# Antibody Fv design against Synchytrium late endosomal/lysosomal adaptor and MAPK and MTOR activator 5

Target sequence: MEKDLTSALDALANTPKVKGVIAVDSQGLPLGHRGSAEASASPLFESISSKATKIVSQISNGTGLDVLITVESDMQTLYIQRNTDVTIGIYKASQ

Starting Fv, numbered sequentially along each chain: VH: QVQLVQSGAELKKPGSSVKVSCKASGYTFTDYDMNWVKQAPGQGLEWIGRINPGNGGTHYNQDFKDKATLTVDKSTNTAYMELSSLRSEDTAVYYCARSKSRTRLDWGQGTLVTVSS VL: DIQMTQSPSTLSASVGDRVTITCKASENIFISLSWYQQKPGKAPKLLIYGAFFRKTGVPSRFSGSGSGTDFTLTISSLQPDDFATYYCGQGLSIVSTFGQGTKVEVK

The two are predicted to dock like this:
């Protein structure tokens, strides 16, 4: 499991225009990060993910939530994707 | 621990309908969506639809919206799929699958539905 | 709908071989991909979720990689128990879709 995550973070970080990646557990603790992502952001990623899940669950027919969150800024787009046990954040240049 | 037990094989004539059951145990039935998947003989997997047992909400594959109806009985922890106006191309194994997330399915044993004249 | 294309459709291999199966999504699904194993007459069994997380109890010879549109399942040293059909499935969309399958058979 840990070697798989390390390899995945390295591969994601080497993707064109990706400036940073971070993986966070269900408690908001950092599992790993690369590039411009900092471990101190871990609680924010978990908080955004859990709050988005809560909102979606109130307006969705379904119960299981594979929520993709996109936050656009002028220089970067932040992608946050939750899979039940892990939240992945990707910092990608807009251009 | 998670167990999905489906009803037995069905042999049906064209034009009839069938209702396949899927009894769940080992988890809180209303906490997770129940999916249905078709596998025709020698073919791959085709998603039919999904139902939320908590609120009855459904999503259907467009190809099955006029073929399949998904329901649940919360009192017996059982999900149902009804197939209407059966034709020979409906011959398949039908699986129920609980989604812990949309990428994490736990599957029942399957129910063979055979449609022949 | 997000289309999932697997290759190869059939693969002949021997015990001990390194086996690689690929899955391509028609649009970016990030890491919302699973791999399932199915043996004749049996239900599919989850191997990998989130593109690279191994389900508890799955042997370490199975690994997943990829993100975005291109994904790979690797069996590092094929065992007799591994002859089966493998499916990828995406979970990003509300409409679930699967690859057409890859049959791994004895050479």
């Amino acid at each position: 499991m840990e070697k798989d995550l390390t390899s995945a973070l390295d591969a994601l970080a080497n993707t064109p225009k990706v400036k940073g990646v971070i993986a966070v557990d269900s408690q908001g603790l950092p599992l790993g990060h690369r590039g411009s992502a900092e471990a101190s952001a871990s609680p924010l990623f978990e908080s955004i993910s859990s709050k988005a899940t809560k909102i979606v669950s109130q307006i969705s027919n379904g119960t299981g939530l594979d929520v993709l969150i996109t936050v656009e800024s002028d220089m970067q787009t932040l992608y946050i994707q939750r899979n039940t046990d892990v939240t992945i954040g990707i910092y990608k240049a807009s251009q | 621990q998670v167990q999905l037990v489906q009803s037995g094989a069905e042999l049906k004539k064209p034009g009839s309908s069938v209702k396949v059951s899927c009894k769940a145990s080992g988890y809180t039935f209303t906490d997770y969506d129940m999916n249905w998947v078709k596998q025709a003989p020698g073919q791959g997997l085709e998603w039919i639809g999904r139902i939320n047992p908590g609120n009855g909400g459904t999503h259907y594959n467009q190809d099955f919206k006029d073929k399949a109806t998904l329901t649940v009985d919360k009192s017996t922890n059982t999900a149902y799929m009804e197939l209407s106006s059966l034709r020979s191309e409906d011959t398949a194994v039908y699986y129920c699958a609980r989604s812990k997330s949309r990428t994490r399915l736990d599957w029942g044993q399957g129910t063979l539905v055979t449609v022949s004249s | 709908d997000i289309q999932m294309t697997q290759s190869p459709s059939t693969l002949s291999a021997s015990v001990g071989d390194r086996v690689t199966i690929t899955c391509k999504a028609s649009e970016n699904i990030f890491i919302s991909l699973s791999w399932y194993q199915q043996k004749p007459g049996k239900a599919p069994k989850l191997l990998i979720y989130g593109a690279f997380f191994r389900k508890t109890g799955v042997p370490s010879r199975f690994s997943g990689s990829g993100s975005g549109t291109d994904f790979t399942l690797t069996i590092s040293s094929l065992q007799p128990d591994d002859f089966a059909t493998y499916y990828c499935g995406q979970g990003l969309s509300i409409v679930s879709t699967f690859g057409q399958g890859t049959k791994v058979e004895v050479k």

The structures and binding effects described here, however plausible, were computed and not measured.

## Heavy R104L

Heavy Arg104, in CDR-H3, hydrogen-bonded to target Thr84. With leucine there, the candidate was predicted to bind far more weakly than the starting design. It could not be placed reliably on the target, perhaps because leucine offers no polar group to that loop.

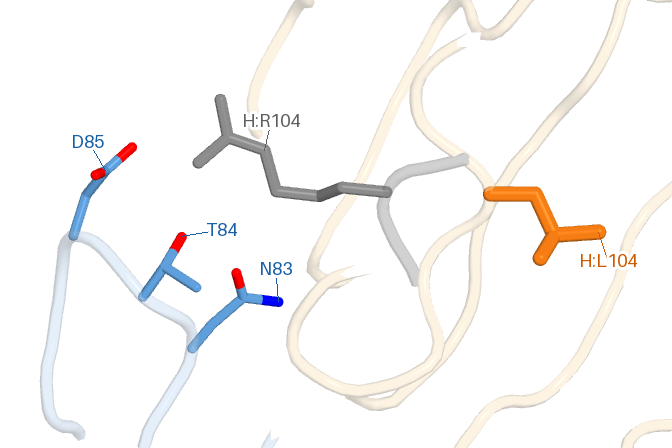
Heavy R104L overlaid on the earlier pose near target Asn83, Thr84 and Asp85, with the old side chain gray, the new one orange and the target blue. Throughout, dashed lines are the polar contacts of just the one model drawn; the text follows the consensus of the predictions, so the two can differ.

## Light F53W and G91E

Light Phe53, in CDR-L2, grazed target Leu5, while light Gly91, in CDR-L3, had no lasting contact. Changing both was predicted to be highly deleterious. No dependable binding arrangement emerged, and either enlarged side chain could have been responsible.

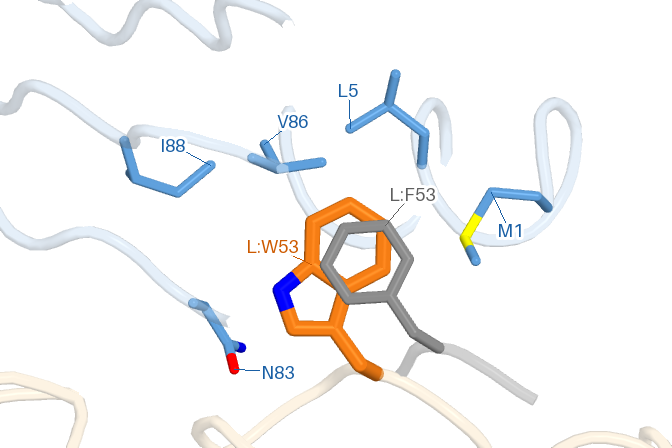
Light F53W with target Met1, Leu5, Asn83, Val86 and Ile88.

## Heavy T58Q and light F53W

The backbone of heavy Thr58, in CDR-H2, hydrogen-bonded to target Asn61, and light Phe53 lay at the edge of target Leu5. These edits were predicted to be neutral and were not kept. Heavy Gln58 only brushed Asn61, while light Trp53 rested against target Val86 and Ile88. Tryptophan evidently could fit, which cast suspicion on G91E in the previous candidate.

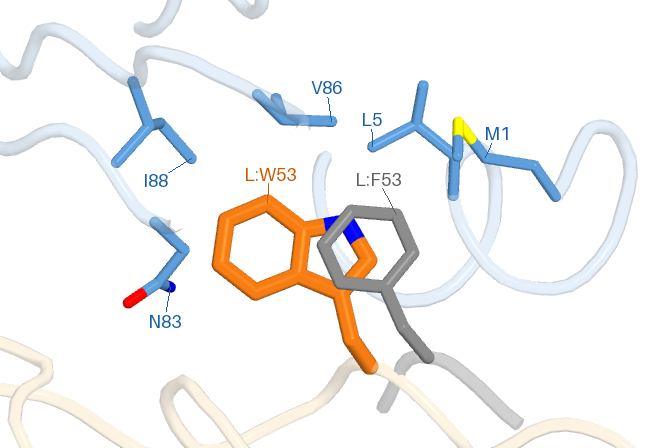
Light F53W beside target Leu5, Val86 and Ile88.

## Heavy S101G

Heavy Ser101, in CDR-H3, lightly touched target Asp66, Asn83 and Thr84. Glycine was predicted to diminish binding. It skimmed target Thr63 through Asp66, and heavy Arg102 lost its packing and salt bridge with Asp66. Added flexibility may have unsettled the CDR.

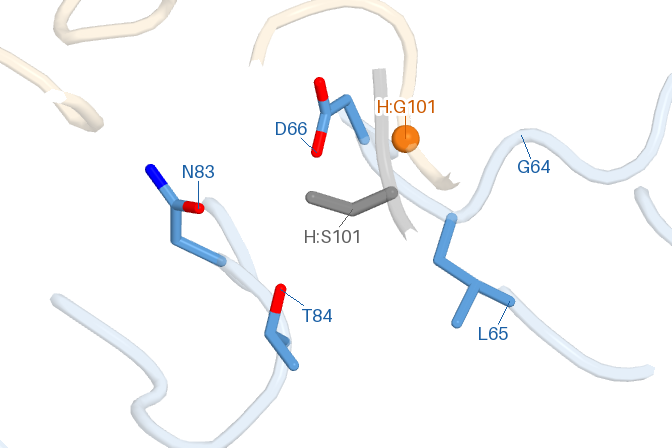
Heavy S101G near target Gly64, Leu65, Asp66, Asn83 and Thr84.

## Heavy D33N

Heavy Asp33, in CDR-H1, packed against target Thr63 and hydrogen-bonded to its backbone. The asparagine candidate was predicted to bind more weakly. Only a faint contact with Thr63 remained, although heavy Ser101 gained a bond to target Asp66. The carboxylate was probably a better acceptor for the backbone than the neutral amide.

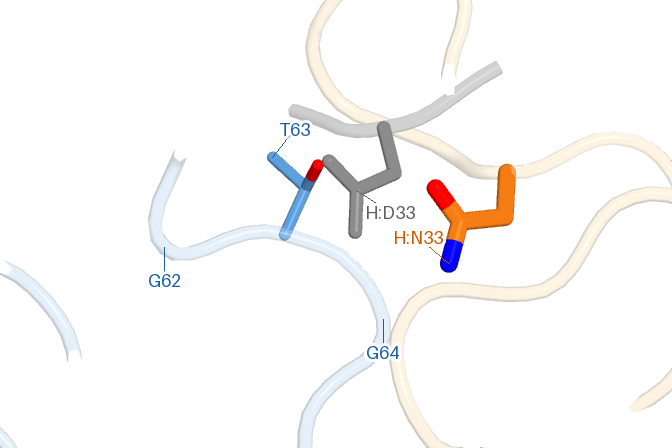
Heavy D33N beside target Gly62, Thr63 and Gly64.

## Heavy S101H and light F30L

Heavy Ser101 sat loosely by target Asp66, Asn83 and Thr84. Light Phe30, in CDR-L1, covered target Leu68, Tyr79, Gln81 and Ile90. Together the edits were predicted to boost binding, and this candidate became the incumbent.

Light Leu30 covered the same largely hydrophobic patch, so an aromatic ring seemed unnecessary. Heavy His101 packed against target Leu65 and Thr84, and heavy Lys100 also reached Leu65. Fuller packing may have helped, but neither edit was tested alone.

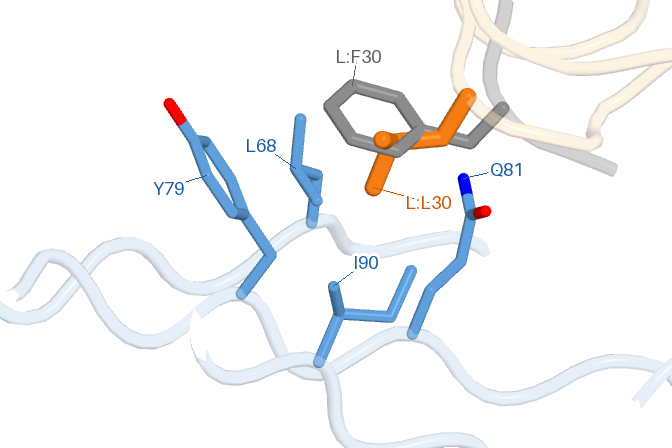
Light F30L with target Leu68, Tyr79, Gln81 and Ile90.

## Heavy R102M

Heavy Arg102, in CDR-H3, held target Asp66 through a salt bridge, packing and a backbone hydrogen bond. Methionine was predicted to be beneficial and was carried forward.

Heavy Met102 formed a backbone-to-backbone bond with target Gly64. New hydrogen bonds also linked light Ile29 to target Gln81, and heavy Asp33 and His59 to the target backbone, while contacts with target Gly62 disappeared. An uncharged side chain may have let the loops settle together in a way that outweighed the salt bridge.

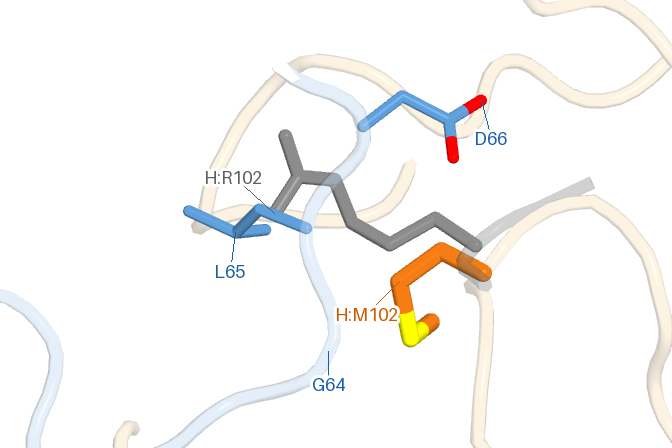
Heavy R102M beside target Gly64, Leu65 and Asp66.

## Light G50D

Light Gly50, in CDR-L2, made slight contact with target Asn83. Aspartate was predicted to diminish binding sharply and was dropped. It packed against and hydrogen-bonded to Asn83, but heavy Thr103 lost its own bond to that residue. The new carboxylate also lay close to target Asp66, making charge repulsion a likely cause.

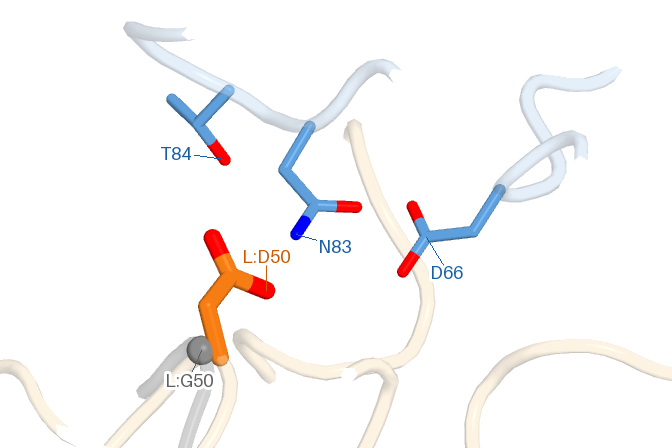
Light G50D with target Asp66, Asn83 and Thr84.

## Light I31L and G91E

Light Ile31, in CDR-L1, packed against target Ile88 and bonded through its backbone to target Gln81. Light Gly91 by now shared a backbone hydrogen bond with target Asp66. The candidate was predicted to bind much more weakly than the incumbent, and its placement was uncertain. Both candidates carrying G91E had behaved this way, suggesting that a bulky acid fitted poorly near Asp66, though I31L could have contributed.

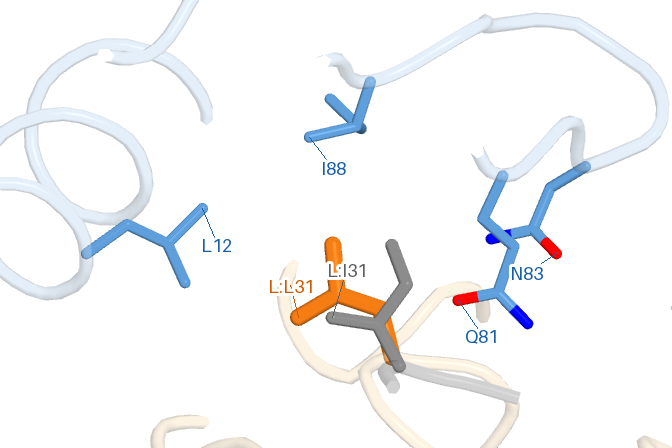
Light I31L with target Leu12, Gln81, Asn83 and Ile88.

## Light Y49R and I94F

Light Tyr49, in the framework, brushed target Asn83 and Thr84. Light Ile94, in CDR-L3, lay against target Ser60 and Leu65. This candidate was predicted to bind more tightly and replaced the incumbent.

Light Arg49 remained peripheral, while light Phe94 and heavy Met102 both packed against target Leu65. Heavy Arg50 gained a bond to the backbone of target Asn61, as heavy Asp33, Asn52 and His59 lost theirs to the target backbone. Better burial of Leu65 was a plausible reason, but the edits' contributions could not be separated.

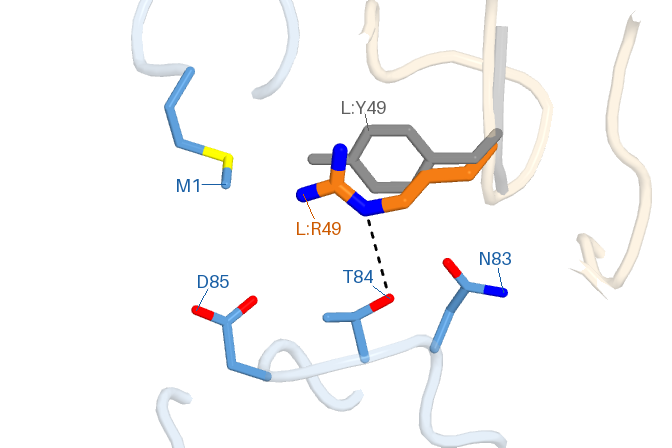
Light Y49R near target Met1, Asn83, Thr84 and Asp85.

## Light I29P and R49Y

Light Ile29, in CDR-L1, bonded through its backbone to target Gln81, and light Arg49 grazed target Met1, Asn83 and Thr84. A large drop in binding was predicted for the pair.

Light Tyr49 made the same faint contacts, but light Pro29 lost the Gln81 bond, and heavy Met102 let go of target Gly64 and Leu65. Proline restricts the backbone and lacks an amide hydrogen, so it may have distorted CDR-L1. The return to tyrosine could also have cost something.

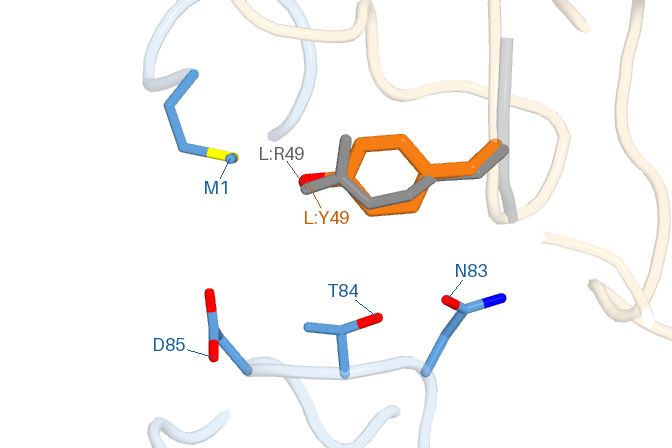
Light R49Y near target Met1, Asn83, Thr84 and Asp85.

## Heavy R50K and T58A

In CDR-H2, heavy Arg50 bonded to the backbone of target Asn61, while heavy Thr58 no longer had a stable contact. Predicted binding was about unchanged, so the incumbent stayed. Both new residues merely brushed Asn61, with lysine also near target Thr63. The arginine's bond appeared dispensable, at least with the positive charge retained.

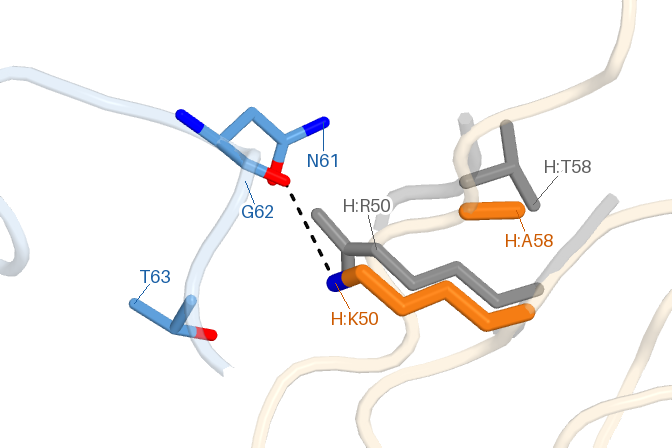
Heavy R50K and T58A beside target Asn61, Gly62 and Thr63.

## Heavy R50E and light N28I

Heavy Arg50 again started out bonded to target Asn61. Light Asn28, in CDR-L1, skirted target Leu68 and Tyr79. The combination was predicted to be deleterious.

Light Ile28 gained packing against Tyr79, but heavy Glu50 only grazed target Thr63 and Gly64, and light Phe53 lost its packing with target Ala8. Since lysine had been tolerated, charge reversal was a possible, unproven cause.

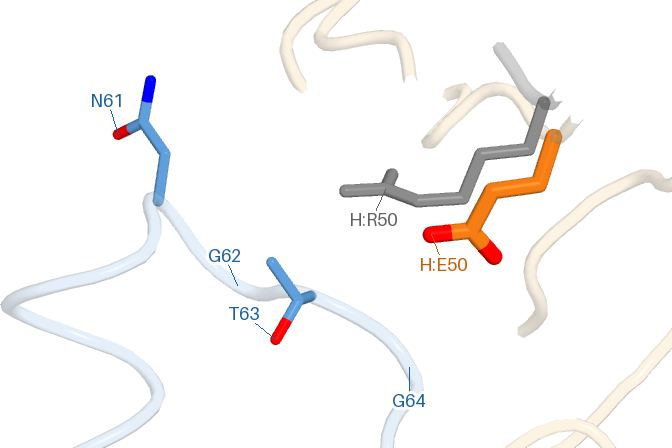
Heavy R50E beside target Asn61, Gly62, Thr63 and Gly64.

## Heavy D33W and light I29Y

Heavy Asp33 had no persistent contact in the incumbent, whereas light Ile29 held its backbone bond to target Gln81. These edits were predicted to diminish binding greatly. Heavy Trp33 bonded to the backbone of target Thr63, but light Tyr29 lost the Gln81 bond and heavy Arg50 lost its bond to target Asn61. Either large ring may have displaced its loop.

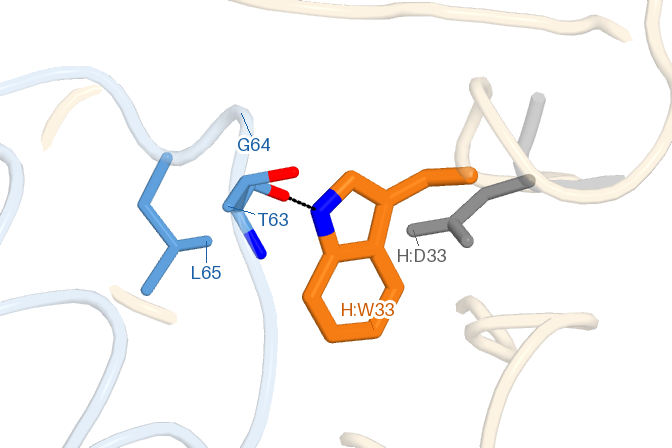
Heavy D33W beside target Thr63, Gly64 and Leu65.

## Light I29L and L92F

Light Ile29 bonded to target Gln81, and light Leu92, in CDR-L3, packed against target Asp66. The candidate was predicted to bind more weakly than the incumbent.

Light Leu29 preserved the bond, while light Phe92 packed against target Leu68 instead. Light Gly91 lost its backbone bond to Asp66, and heavy Met102 its packing with target Leu65. The ring may have shifted CDR-L3, though its effect was not isolated.

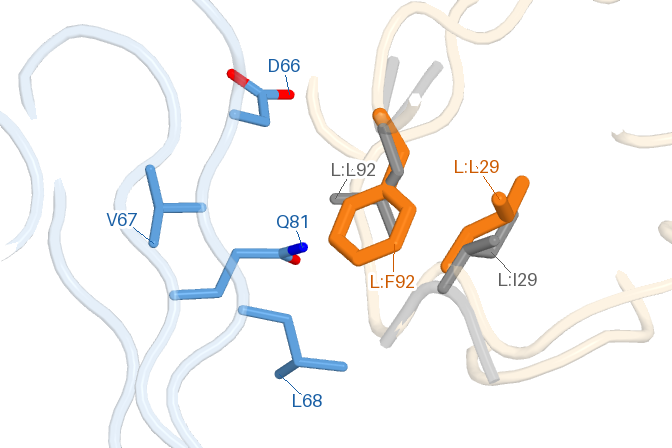
Light L92F and I29L with target Asp66, Val67, Leu68 and Gln81.

## Light L92Q

Light Leu92, resting against target Asp66, was changed alone. Glutamine was predicted to be neutral and was not adopted. It packed against target Leu68 and hydrogen-bonded to target Gln81, while heavy Arg50 traded its bond to target Asn61 for packing with target Thr63. Gains and losses apparently balanced.

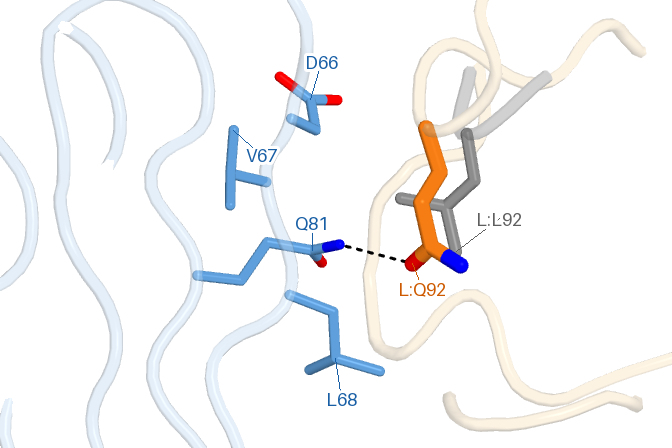
Light L92Q with target Asp66, Val67, Leu68 and Gln81.

## The resulting design

The best design carried heavy S101H and R102M with light F30L, Y49R and I94F. It was predicted to bind far more tightly than the starting Fv, with moderate confidence in the modelled interface.

Final sequence: VH: QVQLVQSGAELKKPGSSVKVSCKASGYTFTDYDMNWVKQAPGQGLEWIGRINPGNGGTHYNQDFKDKATLTVDKSTNTAYMELSSLRSEDTAVYYCARSKHMTRLDWGQGTLVTVSS VL: DIQMTQSPSTLSASVGDRVTITCKASENILISLSWYQQKPGKAPKLLIRGAFFRKTGVPSRFSGSGSGTDFTLTISSLQPDDFATYYCGQGLSFVSTFGQGTKVEVK

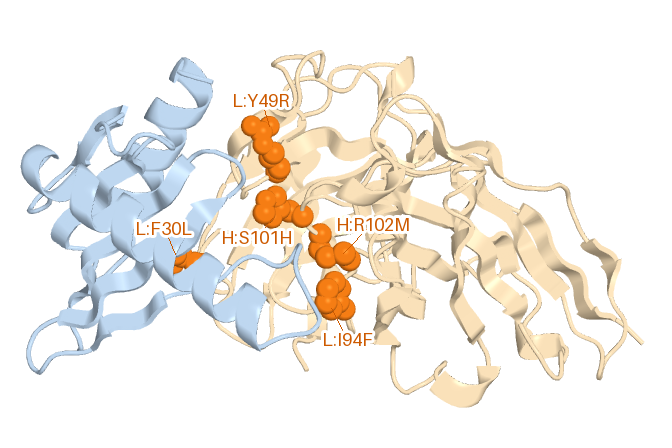
The whole final complex, with the target pale blue, the binder pale orange and the side chains that differ from the start as orange spheres.

## What the predictions favored

The light chain carried most of the interface, largely through hydrophobic side chains. Light Leu30 covered target Leu68, Tyr79 and Ile90, and light Ile31 met target Ile88. Aromatic light Phe52 and Phe53 lay along the target's N-terminal helix, where light Arg54 paired with target Asp4. Light Phe94 and heavy Met102 shared target Leu65.

Binder backbone supplied many of the polar contacts: light 29, 31 and 32 to target Gln81, light 50 to Asn83, light 91 to Asp66 and heavy 102 to Gly64. The predictions favored keeping glycine at light 50 and 91, isoleucine at light 29, aspartate at heavy 33, arginine at heavy 104 and a positive residue at heavy 50.

They disfavored acids near target Asp66, although a salt bridge to it was unnecessary, and also glycine at heavy 101. Proline or tyrosine at light 29 and phenylalanine at light 92 were suspect, on evidence from paired edits only.